# Antibody mutations against a HicA family toxin

The target is a bacterial type II toxin-antitoxin system HicA family toxin.

Target sequence: MMIPKNLSGPELLKILAPFGYEVVRQKGSHIRIKTNRNGSHSETIPNHKPLREGTLHKILKNIADHFGMKKQDLEKLLFDNK

Starting Fv, with heavy chain (HC) and light chain (LC) each numbered sequentially: VH: QVQLVQSGAEVKKPGSSVKVSCKASGGRIVNYNISWVRQAPGQGLEWMGWILSFARKTNYAQKFQGRVIITADESSNTAYMELNSLKSEDTAVYYCAKLPENKEGEPPLNSSGLLEIWGQGTMVTVSS VL: DIVLTQTPLSLPVSLGDQASISCRSSQSLVDSEGNTYLHWYLQKPGQSPKLLIYKVSNRASGVPDRFSGSGSGTDFTLKISRVEAEDLGVYFCSQRDEDYRLTFGAGTKLELK

Structure prediction before any mutation:
Amino acid sequence: MMIPKNLSGPELLKILAPFGYEVVRQKGSHIRIKTNRNGSHSETIPNHKPLREGTLHKILKNIADHFGMKKQDLEKLLFDNK
Amino acid sequence: QVQLVQSGAEVKKPGSSVKVSCKASGGRIVNYNISWVRQAPGQGLEWMGWILSFARKTNYAQKFQGRVIITADESSNTAYMELNSLKSEDTAVYYCAKLPENKEGEPPLNSSGLLEIWGQGTMVTVSS
Amino acid sequence: DIVLTQTPLSLPVSLGDQASISCRSSQSLVDSEGNTYLHWYLQKPGQSPKLLIYKVSNRASGVPDRFSGSGSGTDFTLKISRVEAEDLGVYFCSQRDEDYRLTFGAGTKLELK
């Protein structure tokens, strides 16, 4: 099992920090994050718990696409103990 | 503008190892995906693998799995390719190459597998 | 691995000729989102390869408009409308597969008759 159940937006942001994502603004229930690693990429994360499964997988797909890896490989990097 | 400068030519004996360096300037290696490609004399190009340096995530061509180690060092701004158990068939020019960085609001080009910027190449000769 | 087959392997031309180089893949290069990651490089003697065309038909910065790329699925073509001396060298097609691994065609040498 790679993805925790009941993952919140703020928890996901914390997990993404090693990939260079930082908050650039927050508007209502949405957190805008941005990385400059491998170029510029921004995502919007809902600020609630839990993230919907569809939303979480879409966010992870977009991030994996940005870094040029399969979503499965990104999930291993983010959620596996190292 | 980003440039990739590689280490000098090497002559190696069969069974030994070689480690070729690729130093970035005009940007930070931690922000790049770096591929290694080789070209035997008079032959075509052969992709060996890439590294996404900040994550230490590597992807190797099946042919080189178990013999190649690709690394990056943020402090020296340098990527490395080490090839072990050298054979005469490994005689080639070895290139490092950078995939493009993505731009906000544009489709991701780094996932396209295009090699935008190439180093000058490093000749590695394996002979008795 | 996806195999790229280039034809011809050698293409003799006169300056001013139109040249056409083919790259055929062993399977469709169209991914589930409709993208095609087929690229072209030119390698001049004694130099590193240089990106010419990316994603089938997009010219890299500084590439003259006499170069054009086209194709879909498994069949791709690079055309040069009027060959100049600086265009001589070896042309490689390349692709990225769904595992983010790359392969190259064997190359096509564009040379004077």

All structures and binding effects here are computed predictions, not experimental measurements.

## 1. HC N31D

Problem: What's the likely effect of N31D in CDR-H1?

Solution: Likely no real change. Asn and Asp make the same backbone-to-backbone hydrogen bond with target Asn38, which needs no particular side chain. The parent stays.

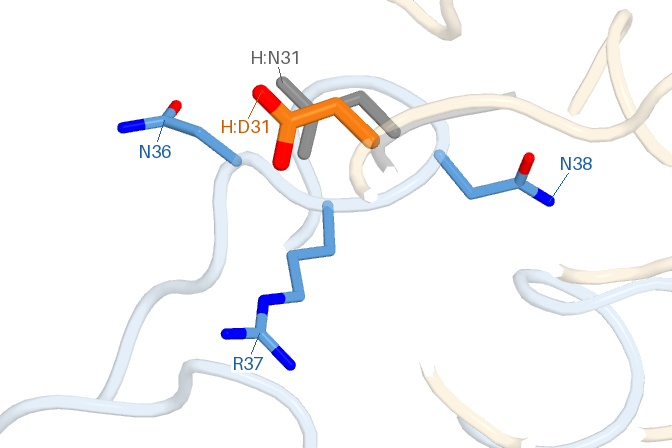
HC N31D near target Arg37 and Asn38, with the old side chain gray, the new one orange and target residues blue. Dashes in these pictures mark polar contacts in a single prediction; the text counts only contacts that most of the models share.

## 2. HC N110A

Problem: Does N110A in CDR-H3 push predicted affinity up or down?

Solution: Up. HC Asn110 rests against target Asn38 and hydrogen-bonds to the target's His66 backbone, while Ala only grazes Asn38. However, HC Glu104 now packs against target Ser40, and HC Ser111 bonds to the target's Asp65 backbone. A smaller residue may let the loop settle better. This mutant becomes the parent.

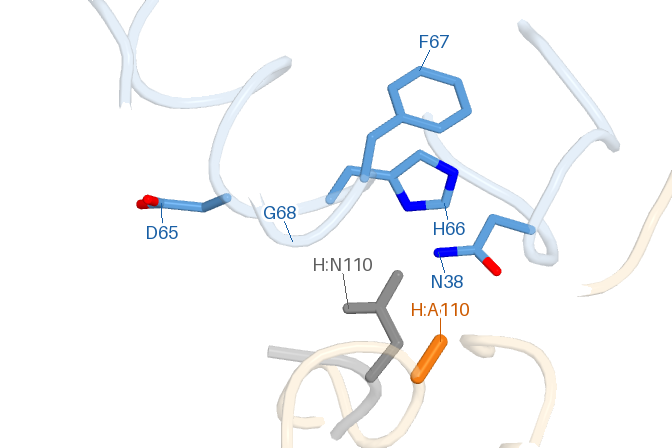
HC N110A near target Asn38, Asp65 and His66.

## 3. HC V30I

Problem: Might V30I in CDR-H1 be expected to weaken binding?

Solution: No; binding should be similar. HC Val30 only brushes target Arg37 and Ile makes no lasting contact, so little seems at stake. The parent stays.

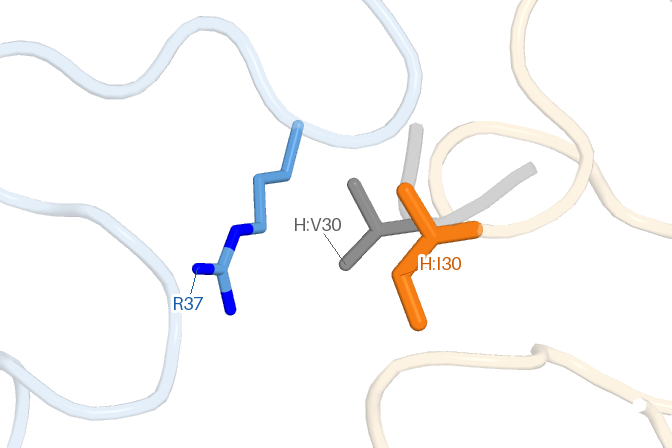
HC V30I near target Arg37.

## 4. HC N31T

Problem: What's the likely effect of N31T in CDR-H1?

Solution: Likely little change in binding. Thr keeps the backbone bond to target Asn38 and leans on target Arg37, but HC Ser111 loses its bond to the target's Asp65 backbone. The mutation is not kept.

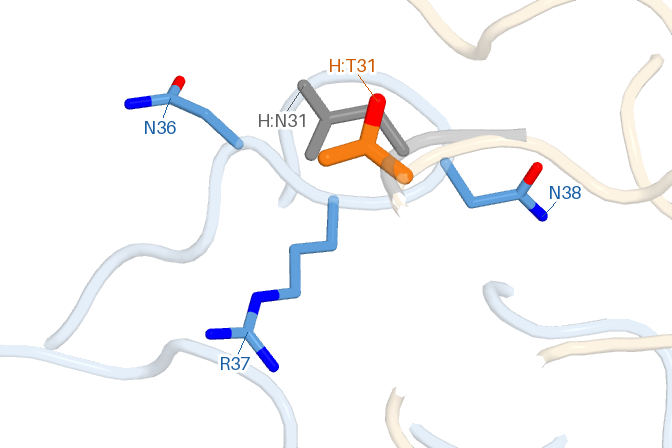
HC N31T near target Arg37 and Asn38.

## 5. HC F54L, HC E104N and LC E98D

Problem: Do these mutations, in CDR-H2, CDR-H3 and CDR-L3, move predicted affinity up or down?

Solution: Sharply down. In the parent, HC Phe54 lies against target Phe19, Arg37 and Phe67, HC Glu104 hydrogen-bonds to target His41 and Ser42, and LC Glu98 skims target Lys70. The mutant cannot be placed reliably on the target, and no single mutation can be blamed. All three are dropped.

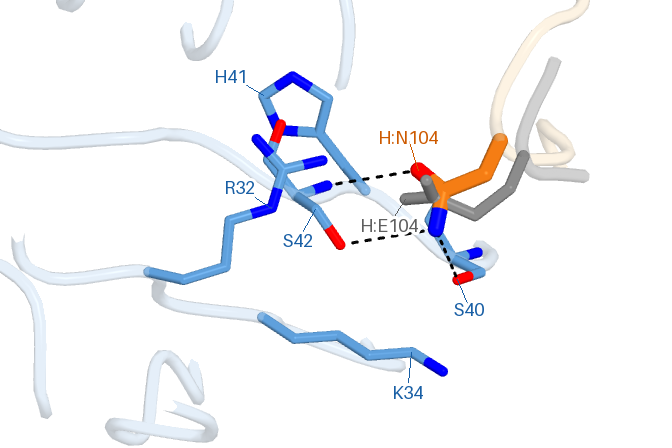
HC E104N near target Ser40, His41 and Ser42.

## 6. HC N33D, HC E101D and LC E33R

Problem: Might this mutant, altered in CDR-H1, CDR-H3 and CDR-L1, be expected to bind more poorly?

Solution: Yes, poorer binding is expected. HC Asp33 turns a faint contact with target Asn38 into a hydrogen bond, and HC Asp101 still touches target Gly39. LC Glu33 pairs with target Lys61 but sits near the like-charged Asp65. Arg reverses this, pairing with Asp65, bonding to target Asn62 and bringing positive charge against Lys61. These contacts don't reveal which mutation is costly. The parent stays.

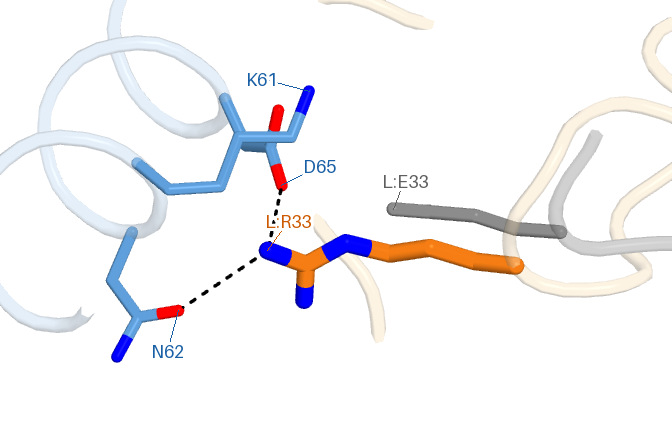
LC E33R near target Lys61, Asn62 and Asp65.

## 7. LC E33D

Problem: What's the likely effect of E33D in CDR-L1?

Solution: Likely no real change. The shorter Asp loses both the salt bridge to target Lys61 and the unfavorable closeness to target Asp65, and the two may cancel. The parent stays.

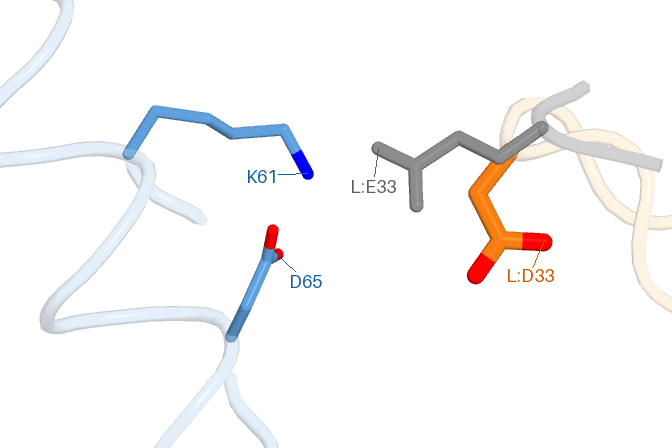
LC E33D near target Lys61 and Asp65.

## 8. HC N31D, K57S and N102G

Problem: With a mutation in each heavy-chain CDR, does predicted affinity rise or fall?

Solution: It rises greatly. HC Asp31 now forms a salt bridge with target Arg37. HC Ser57 gives up the lysine's packing against target Asp73 and Leu77. HC Gly102 sheds the asparagine's contacts with target His66 but keeps its backbone bonds to target Asn38 and Ser40.

Nearby, HC Tyr32 meets target Asn38 and HC Asn33 bonds to the target's Phe67 backbone, suggesting a better overall fit. This mutant alone cannot apportion the credit. It becomes the parent.

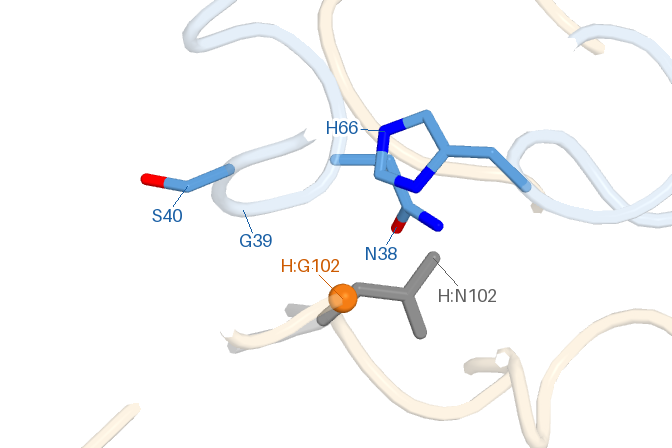
HC N102G near target Asn38, Ser40 and His66.

## 9. HC S111I

Problem: Might S111I in CDR-H3 be expected to weaken binding?

Solution: Yes, weaker binding is expected. Ile still touches target Asp65 but loses the backbone-to-backbone bond Ser makes with it. The branched side chain may hold the two backbones apart. The parent stays.

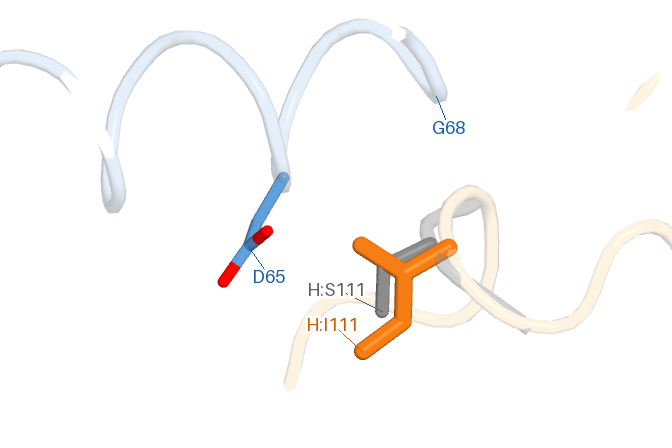
HC S111I near target Asp65 and Gly68.

## 10. HC F54Q

Problem: What's the likely effect of F54Q in CDR-H2?

Solution: Likely a large loss in binding. HC Phe54 sits against target Pro18, Phe19, Arg37 and Phe67, and with Gln no dependable binding arrangement emerges. A polar amide is probably a poor substitute for a ring on this largely hydrophobic patch. The parent stays.

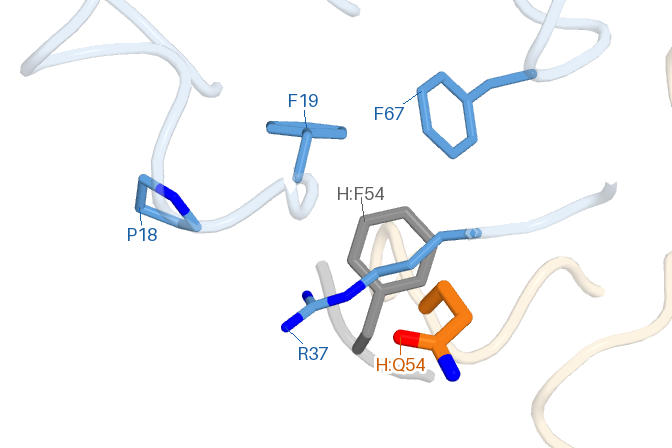
HC F54Q near target Pro18, Phe19, Arg37 and Phe67.

## 11. HC A55L

Problem: Does A55L in CDR-H2 push predicted affinity up or down?

Solution: Far down. Leu touches target Phe19 as Ala does, but HC Asp31 loses its salt bridge to target Arg37. The extra bulk may shift the antibody, and new hydrogen bonds to target Asp65 apparently don't compensate. The parent stays.

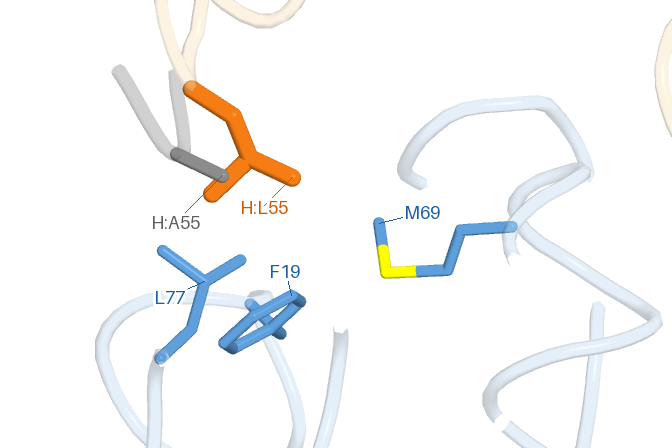
HC A55L near target Phe19, Met69 and Leu77.

## 12. HC G102N

Problem: Might G102N in CDR-H3 be expected to weaken binding?

Solution: Yes, much poorer binding is expected. Asn regains its hydrogen bonds to target His66, but HC Asn33, Trp50 and Glu101 lose contacts with target Phe67, Met69 and Gly39, respectively. This lone reversal suggests that Gly102 contributes substantially to mutant 8, perhaps by allowing a closer approach. The parent stays.

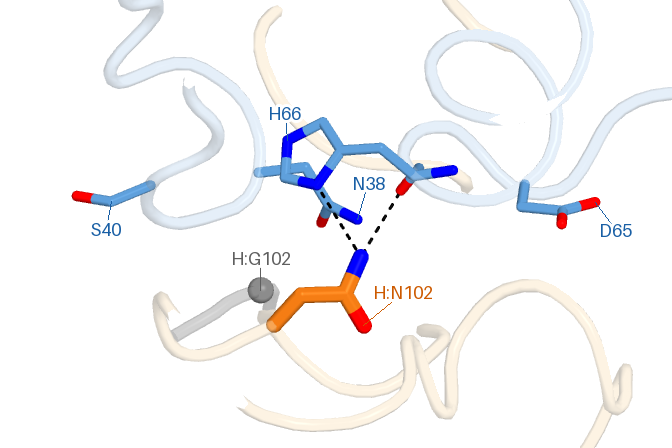
HC G102N near target Asn38, Ser40 and His66.

## 13. HC Y32D

Problem: What's the likely effect of Y32D in CDR-H1?

Solution: Likely a steep loss in binding. Tyr lies against target Asn38, which Asp scarcely reaches. Neighboring HC Asn33 trades its bonds to the target's Phe67 and Gly68 backbone for one to Asn38, so the ring may help position the loop. The parent stays.

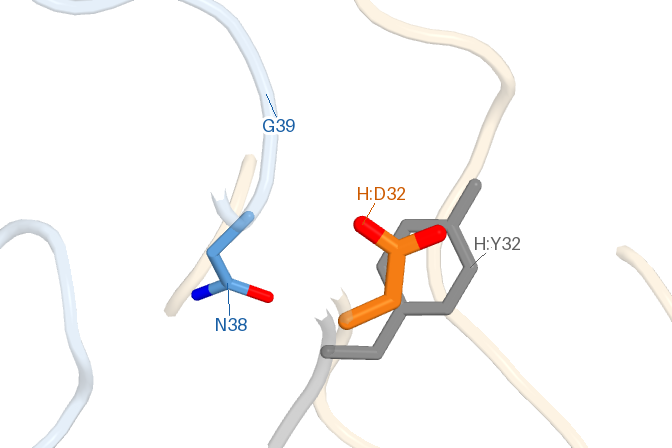
HC Y32D near target Asn38 and Gly39.

## 14. HC G102M

Problem: Does G102M in CDR-H3 send predicted affinity up or down?

Solution: Sharply down. Met keeps the backbone bonds and adds packing against target His66, while HC Glu104 loses its packing with target Ser40. Polar Asn and nonpolar Met both fare badly, suggesting a need for glycine's small size or flexibility. The parent stays.

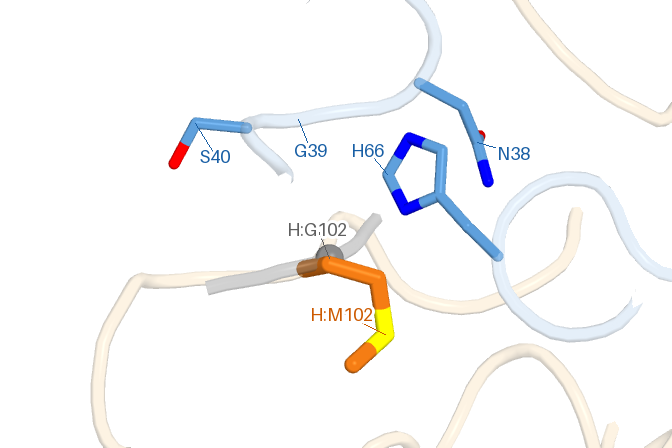
HC G102M near target Asn38, Ser40 and His66.

## 15. HC S111G

Problem: Might S111G in CDR-H3 be expected to weaken binding?

Solution: No; it should bind better. Gly gives up packing against target Asp65 but keeps the backbone bond. HC Glu104 gains a salt bridge to target Arg32, HC Pro108 meets target His66, and LC Tyr100 bonds to Asp65. Added flexibility may permit these adjustments. The mutation is kept.

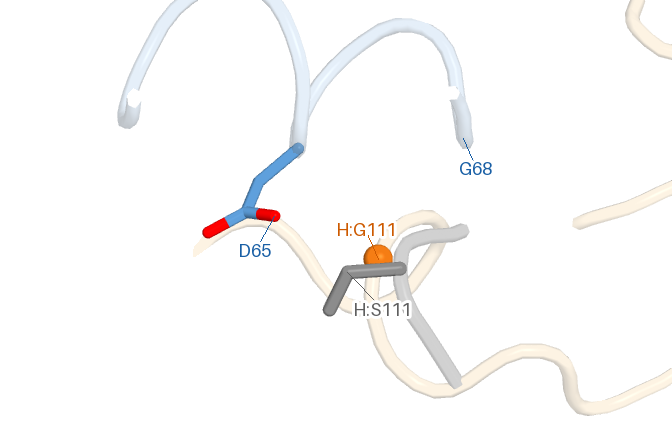
HC S111G near target Asp65 and Gly68.

## What the predictions favor

Mutant 15 is best overall. It carries HC N31D, K57S, N102G, N110A and S111G and is predicted to bind far better than the starting Fv.

Final sequence: VH: QVQLVQSGAEVKKPGSSVKVSCKASGGRIVDYNISWVRQAPGQGLEWMGWILSFARSTNYAQKFQGRVIITADESSNTAYMELNSLKSEDTAVYYCAKLPEGKEGEPPLAGSGLLEIWGQGTMVTVSS VL: DIVLTQTPLSLPVSLGDQASISCRSSQSLVDSEGNTYLHWYLQKPGQSPKLLIYKVSNRASGVPDRFSGSGSGTDFTLKISRVEAEDLGVYFCSQRDEDYRLTFGAGTKLELK

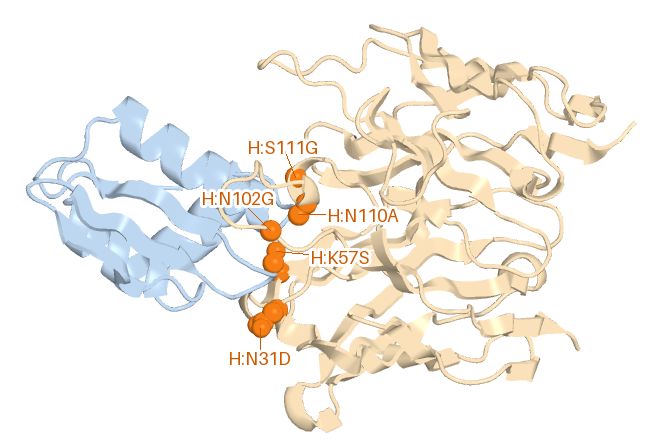
The final complex, with the target pale blue, the binder pale orange and side chains that differ from the start as orange spheres.

The predictions favor small CDR-H3 residues: Gly at HC 102 and 111, bonding through the backbone to target Asn38, Ser40 and Asp65, and Ala at HC 110. They also favor aromatic rings at HC 54, against target Phe19, Arg37 and Phe67, and at HC 32, against target Asn38.

Acidic HC Asp31, HC Glu104, LC Glu33 and LC Asp99 pair with target Arg37, Arg32, Lys61 and Lys70, respectively, though none of these pairs is shown to be essential.

The models argue against added bulk at HC 55, 102 and 111, even when it adds contacts, and against swapping either ring for a smaller polar side chain.